Scientist: The target is a DUF2489 domain-containing protein: MQWEWLWGLGGLGIGGFIGFWLGRWRPRREEWNQAVQPLLSALVEAESDVARGERLALDPSLLDAFRQVASRREFYRFTSGVEYVNLQLAAAHAAHHDREERQLLLDQARVSLANLQDSLRRR
The starting design is a nanobody: QLQLVESGGGLVQAGGSMRLSCAASRNVIDYSMGWHRQAPGKQRELVAKIYRDLTLYADSVKGRFTISRDNTKNTVYLQMNSLKVEDTAVYYCAAYDPYEFQYYWGQGTQVTVSS

In silico complex, binder last:
Amino acid sequence: MQWEWLWGLGGLGIGGFIGFWLGRWRPRREEWNQAVQPLLSALVEAESDVARGERLALDPSLLDAFRQVASRREFYRFTSGVEYVNLQLAAAHAAHHDREERQLLLDQARVSLANLQDSLRRR
Amino acid sequence: QLQLVESGGGLVQAGGSMRLSCAASRNVIDYSMGWHRQAPGKQRELVAKIYRDLTLYADSVKGRFTISRDNTKNTVYLQMNSLKVEDTAVYYCAAYDPYEFQYYWGQGTQVTVSS
């Protein structure tokens, strides 16, 4: 059967060719909050999807906006975190014959998703 | 520019064992690494994947195959035990860089399981 989640091609693998704005005179904290708010909202909206075992898919334009305000290290940690959540979800799907294991993996994915949200809130 | 070279494939009797290796041309510690296979006339399918402390196996190989990695050698392994004729396929090493959203593939190695 086709288990294409782990390819991640549709999740984060699309290089968004989105025009972007260089920050100029805004305070760095306010610039961060404005850039990440849509991404944070998308992560919150994804909570029910993740709880059902559905892949975390983020709009490339939201990632591009975050890239403009994040350091290289911050961006890498975030995208690595998204990959980790999606692998936890894929593992939960592969465990569909073991309800206890599946639920444990989904609970772990929910914790990992919450950590991603927190990373955006702590600027 | 990342290159992946598979080795270890060949002919094996059903019930036998075989170990595949995938050597990466540079450090892949931060990459999601995996094995896929494609039998003639079928779609390529994920066999196993490893990222940090997570491993994932296709249902058809769970309990028989083990993925592992040695980050000091930039190498990923697939230990295949209790092989079946249905395991006959070309096996591909794959690497995913979550920072660049880039996939890399090896050229594949043939595994043939005879009854």
How does it sit on the target?

Colleague: It lies against a helical surface. Numbering each chain sequentially, binder Ser32 and Lys49 meet target Glu83, while the binder's CDR2 loop covers target Tyr84, Leu87 and their neighbours. Its CDR3 loop runs along the target from Arg72 to Glu83. All structures and binding effects here come from computation, not measurement.

Scientist: If we changed binder Asp53 to Asn, would binding suffer?

Colleague: Yes, predicted binding suffers badly. Asp53, in CDR2, touches target Tyr84 and hydrogen-bonds to it, whereas the variant has no reliable placement. Asn is similar in size but neutral, so the charged acceptor may matter.

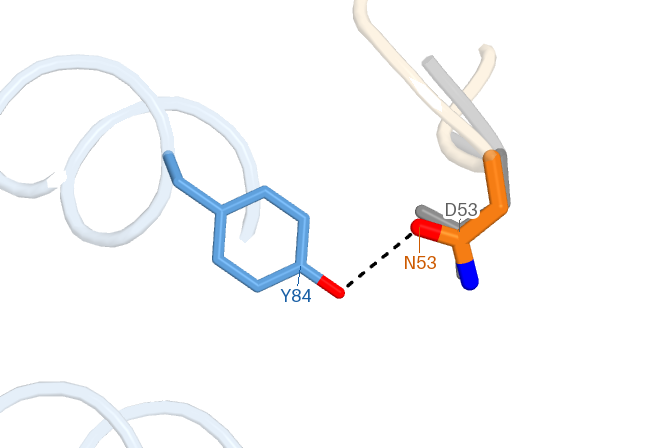
Asp53 to Asn beside target Tyr84, with the old side chain gray, the new one orange and the target blue. These views use one predicted model apiece and draw its polar contacts as dashes; some don't hold up in repeat predictions, and the text doesn't count them.

Scientist: How does Ser32 to Ala compare in affinity with the best design so far?

Colleague: It is predicted to fall far short of the start, which remains the best. Ser32, in CDR1, hydrogen-bonds to target Glu83. Ala lacks the hydroxyl for that bond, and no convincing complex emerges.

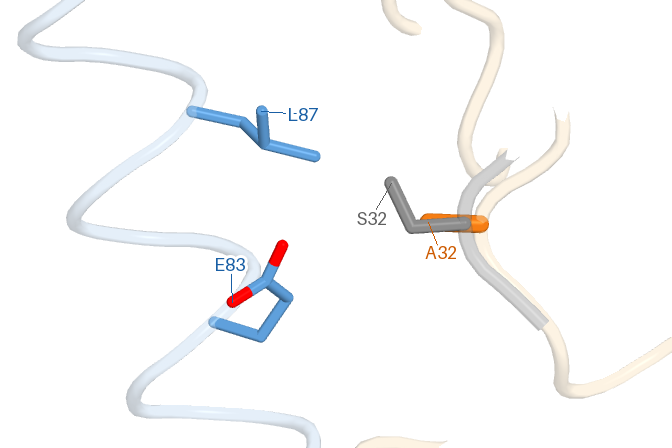
Ser32 to Ala, with target Glu83 and Leu87.

Scientist: Can the Phe101 to Leu variant out-bind the start?

Colleague: Yes, it is predicted to, and the edit is carried forward. Either side chain at this CDR3 position rests on target Thr79. Elsewhere, binder Arg52 gains a hydrogen bond to target Ser80, and binder Pro98 reaches target Tyr76. Perhaps the smaller Leu lets the loops settle better.

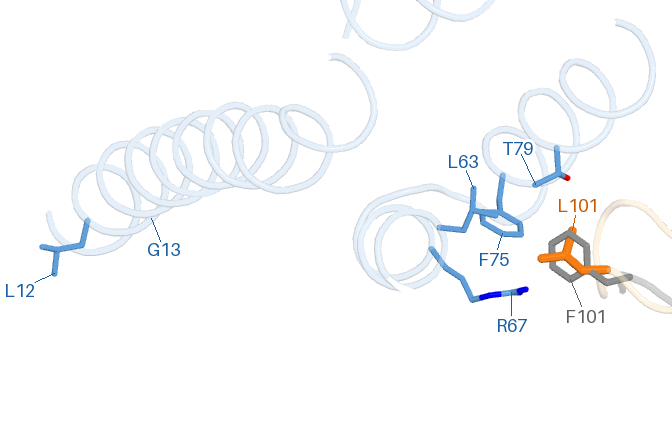
Phe101 to Leu, with target residues including Leu63, Arg67, Phe75 and Thr79.

Scientist: With Leu101 in place, compare Ser32 to Ala with the best design so far. Which binds more tightly?

Colleague: The best design so far, by a wide predicted margin. Ala still touches target Glu83 but cannot hydrogen-bond through its side chain, and binder Arg52 loses its bond to target Ser80. Two backgrounds now point to a need for the hydroxyl.

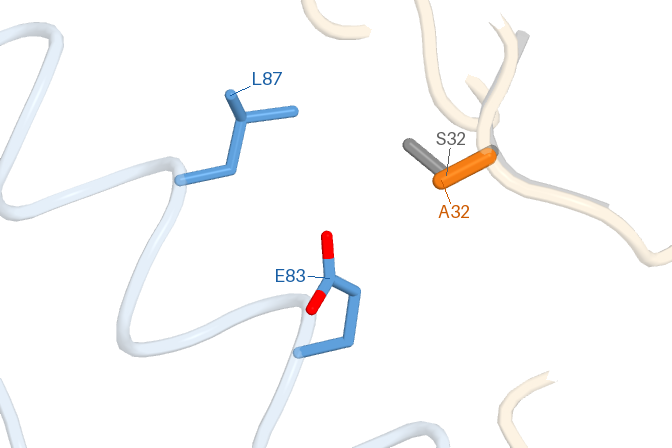
Ser32 to Ala beside target Glu83 and Leu87.

Scientist: Is the Tyr99 to Asp variant a weaker or stronger partner?

Colleague: Much weaker, in the prediction. Tyr99, in CDR3, lies against target Arg72, Phe75 and Tyr76, and makes a backbone hydrogen bond with target Arg67. The variant cannot be placed with confidence. Asp is probably too short and polar for that partly aromatic patch, despite the nearby arginines.

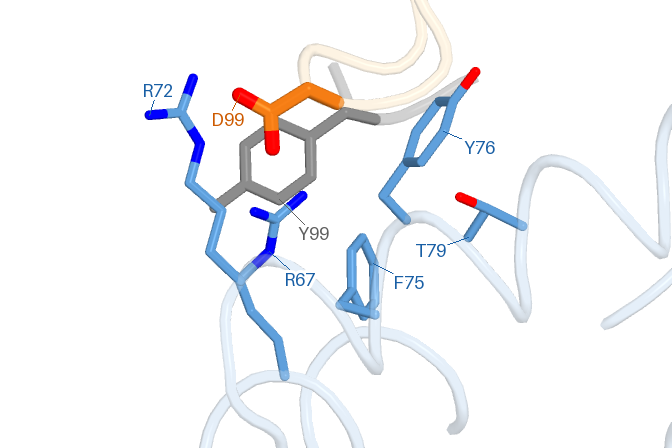
Tyr99 to Asp laid onto the earlier pose, with target Arg67, Arg72, Phe75, Tyr76 and Thr79.

Scientist: What does Glu100 to Asn do to recognition of the target?

Colleague: Predicted recognition is essentially the same, so Glu100 stays. Neither residue makes a lasting target contact from this CDR3 position, which may be why removing the charge matters little.

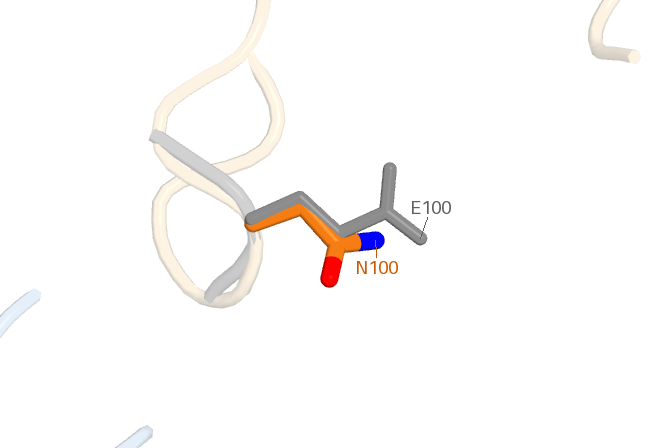
Glu100 to Asn, with no target residue close enough to draw.

Scientist: If we made Asp30 to Met and Lys49 to Tyr together, would binding suffer?

Colleague: Yes, a large loss is predicted. Asp30, in CDR1, touches target Tyr76 and shares a backbone hydrogen bond with it. Lys49, in CDR2, forms a salt bridge with target Glu83 and leans on target Leu87. The variant has no dependable fit. Losing the charge pair is a plausible cause, but neither edit is isolated.

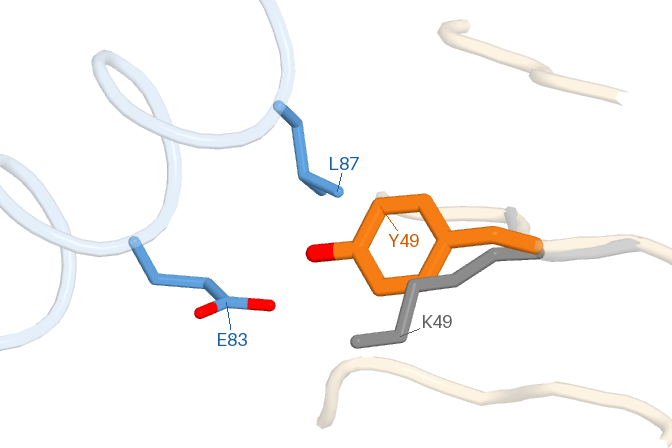
Lys49 to Tyr laid onto the earlier pose, with target Glu83 and Leu87.

Scientist: How does Leu54 to Asp with Leu56 to His compare with the best design so far?

Colleague: Its predicted affinity falls far short. In CDR2, Leu54 nestles among target Tyr84, Leu87 and Gln88, and Leu56 touches target Ala90. The variant's placement is uncertain. Polar groups are probably costly to bury on this largely nonpolar surface, though each edit's share is unknown.

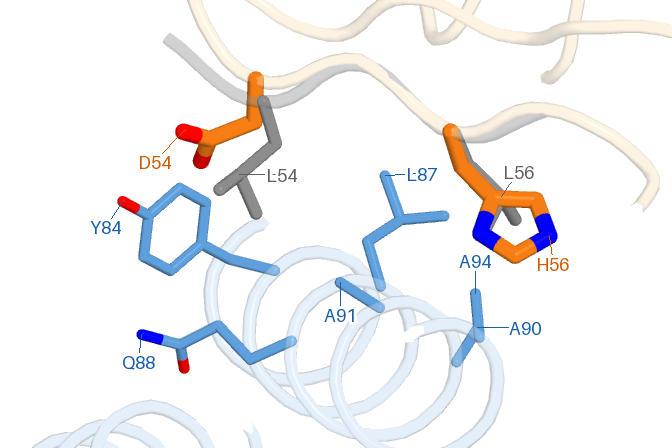
Leu54 to Asp and Leu56 to His laid onto the earlier pose, with target residues including Tyr84, Leu87, Gln88 and Ala90.

Scientist: Can Tyr99 to Glu out-bind the best design so far?

Colleague: No, it is predicted to fall short. Glu keeps the backbone bond to target Arg67, still touches target Tyr76 and adds a salt bridge with target Arg72. However, contact with target Phe75 goes, as does binder Arg52's bond to target Ser80. The new charge pair may not repay the cost of stripping water from Glu.

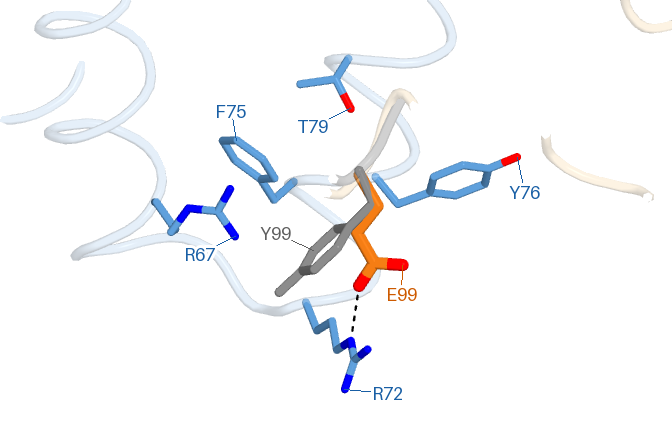
Tyr99 to Glu, with target Arg67, Arg72, Phe75, Tyr76 and Thr79.

Scientist: Compare Asp53 to Met with the best design so far. Which binds more tightly?

Colleague: The best design so far is expected to bind far more tightly. Met loses the hydrogen bond to target Tyr84 and finds no stable contact, while target Ser80 switches its hydrogen bond from binder Arg52 to binder Tyr51. Together with the Asn variant, this suggests the position needs its carboxylate.

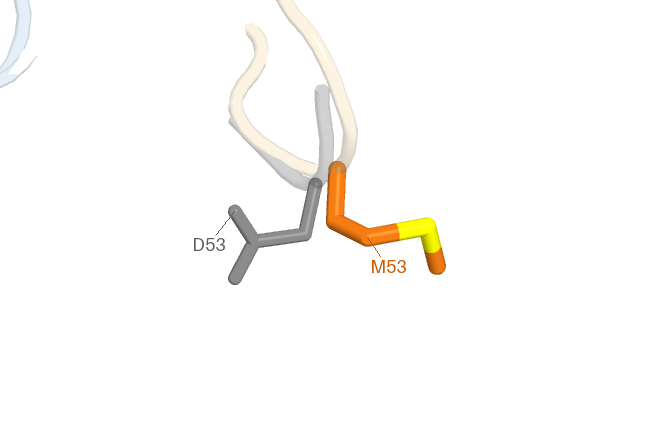
Asp53 to Met, with the old binder laid onto the new pose and no target residue close enough to draw.

Scientist: Does Tyr96 to Phe with Pro98 to Lys make a weaker or stronger partner?

Colleague: A far weaker one, as modelled. In CDR3, Tyr96 touches target Glu83, while Pro98 fits against target Tyr76, Thr79 and Ser80, with a backbone hydrogen bond to Thr79. No trustworthy arrangement emerges for the variant. A long, charged Lys may crowd the helix, but the missing Tyr hydroxyl could also contribute.

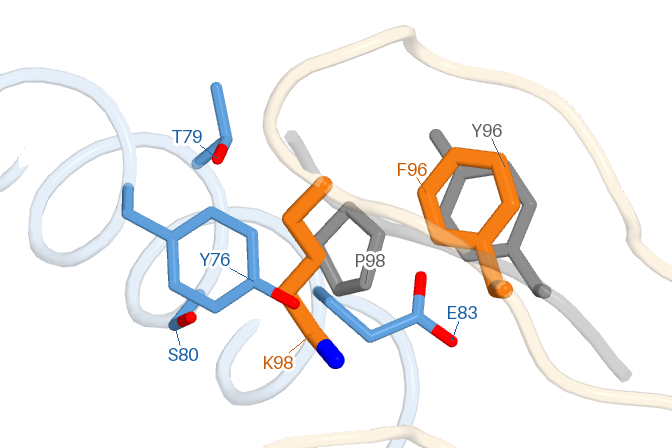
Tyr96 to Phe and Pro98 to Lys, with target Tyr76, Thr79, Ser80 and Glu83.

Scientist: How does Leu54 to Gly affect recognition?

Colleague: Predicted recognition suffers greatly. Gly gives up the contacts with target Tyr84, Leu87 and Gln88, and the binder shifts. Binder Ser32 and Tyr51 stop pressing against target Glu83, and binder Arg52 loses its bond to target Ser80. Binder Tyr103 gains a hydrogen bond to target Glu83, but binder Asp59 approaches the like-charged target Glu101. Leu54 seems to anchor the whole orientation.

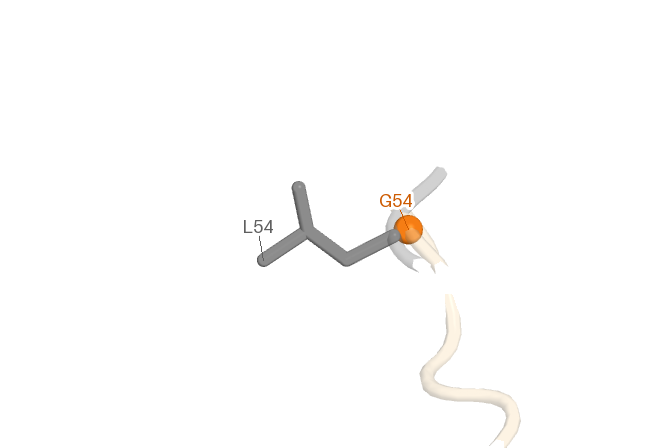
Leu54 to Gly, with the old binder laid onto the new pose and no target residue near enough to show.

Scientist: If we made Pro98 to Ala and Tyr99 to Leu, would binding suffer?

Colleague: No, predicted binding improves, and both edits are carried forward. Ala98 keeps Pro's contacts, including the backbone bond to target Thr79. Leu99 retains target Arg67, Arg72 and Tyr76 but loses Phe75, and binder Arg52's bond to target Ser80 disappears. These contacts do not explain the gain, though they suggest that last bond is dispensable.

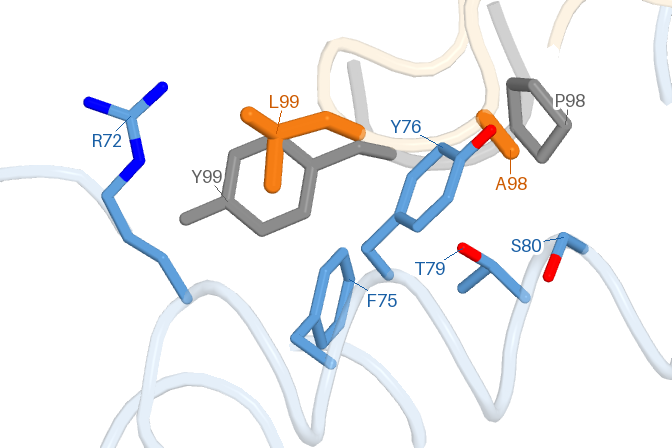
Pro98 to Ala and Tyr99 to Leu, with the old binder laid onto the new pose beside target Arg72, Phe75, Tyr76, Thr79 and Ser80.

Scientist: How does Tyr103 to Leu compare in affinity with that design?

Colleague: It falls short in the prediction, so Tyr103 stays. Neither residue at this CDR3 position touches the target consistently, and binder Arg52 even regains its bond to target Ser80. The contacts leave the loss unexplained, although the ring might support the loop's shape.

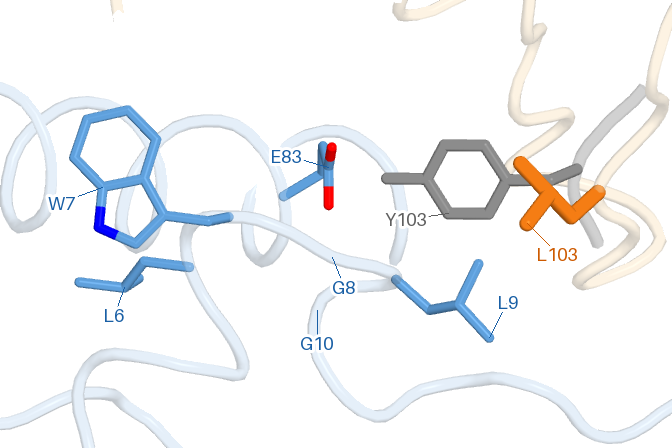
Tyr103 to Leu, with target Leu6 through Gly10 and Glu83.

Scientist: Can Tyr51 to Met out-bind the best design so far?

Colleague: Yes, by the prediction it can, and Met51 is kept. In CDR2, Tyr51 touches target Glu83, Tyr84 and Leu87. Met holds the first two and adds target Ser80, while binder Leu56 picks up target Leu87. A flexible, nonpolar chain may follow the helix better than a rigid ring.

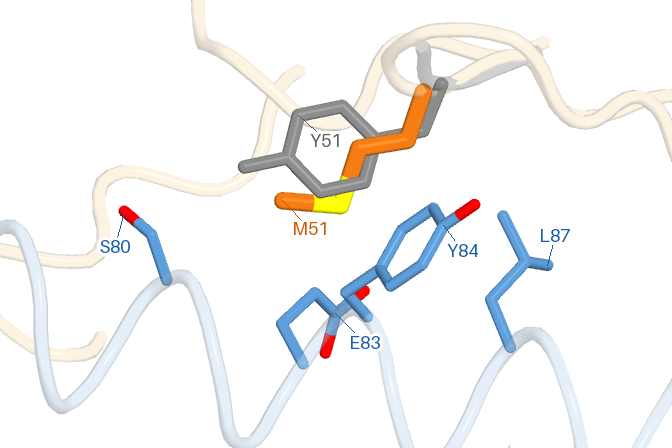
Tyr51 to Met, with target Ser80, Glu83, Tyr84 and Leu87.

Scientist: Compare Asp30 to Ile plus Met51 to Asn with that design. Which binds more tightly?

Colleague: The best design so far, by a large computed margin. Ile30 preserves the contact and backbone bond with target Tyr76, but Asn51 loses target Ser80 and Glu83, reaching only Tyr84. That hints that Asn is too short or polar, though losing Asp30's charge could matter too.

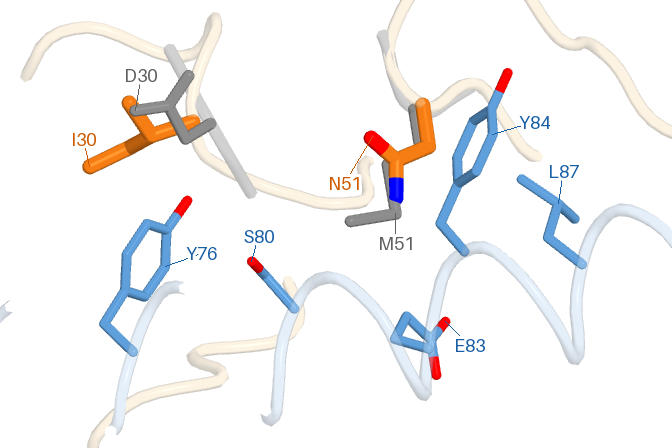
Asp30 to Ile and Met51 to Asn, with target Tyr76, Ser80, Glu83, Tyr84 and Leu87.

Scientist: Is the Leu99 to Tyr variant a weaker or stronger partner?

Colleague: Neither, as predicted, so Leu99 stays. Both keep the backbone bond to target Arg67. Here Leu touches target Tyr76, whereas Tyr touches target Arg72 and Phe75, apparently an even trade. This hints that Ala98 contributed to the earlier paired gain, but the background now includes Met51, so that remains uncertain.

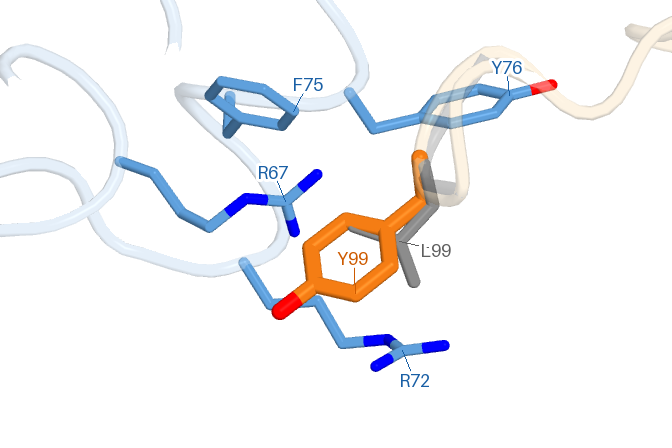
Leu99 to Tyr, with target Arg67, Arg72, Phe75 and Tyr76.

Scientist: Which design is best overall?

Colleague: The one carrying Tyr51 to Met, Pro98 to Ala, Tyr99 to Leu and Phe101 to Leu: QLQLVESGGGLVQAGGSMRLSCAASRNVIDYSMGWHRQAPGKQRELVAKIMRDLTLYADSVKGRFTISRDNTKNTVYLQMNSLKVEDTAVYYCAAYDALELQYYWGQGTQVTVSS
It is predicted to bind far better than the start, with a confidently modelled interface.

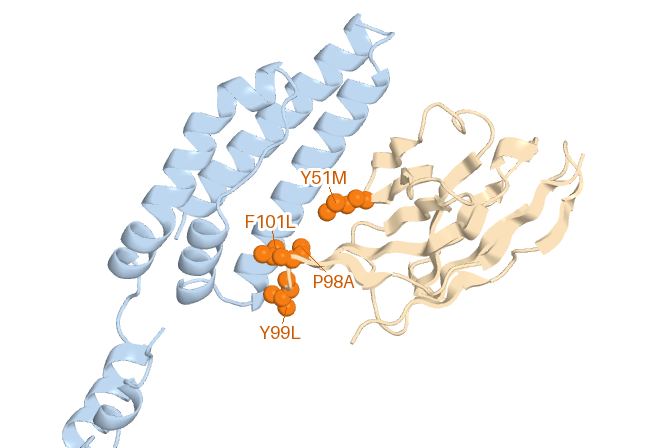
The final complex, with the target pale blue, the binder pale orange and side chains that differ from the start as orange spheres.

Scientist: What does this target want from a binder?

Colleague: The predictions favor specific polar partners surrounded by nonpolar packing. Target Glu83 takes a hydrogen bond from binder Ser32 and a salt bridge from binder Lys49, with binder Tyr96 alongside. Target Tyr84 appears to prefer the carboxylate of binder Asp53. Around them, binder Met51, Leu54 and Leu56 supply hydrophobic cover from target Ser80 to Ala91.

Backbone hydrogen bonds join binder Asp30, Ala98 and Leu99 to target Tyr76, Thr79 and Arg67, respectively. In the binder's CDR3, the predictions favor a compact residue at 98, Leu or Tyr at 99, Leu over Phe at 101 and Tyr over Leu at 103, while position 100 accepts Glu or Asn.

They argue against removing the binder's Ser32 hydroxyl, Asp53 charge or Leu54 side chain, and against an acid at 99, even one that forms a salt bridge. Tyr at 49, Asn at 51, polar residues at 54 and 56, and Lys at 98 also look unfavorable, though that evidence comes only from paired edits.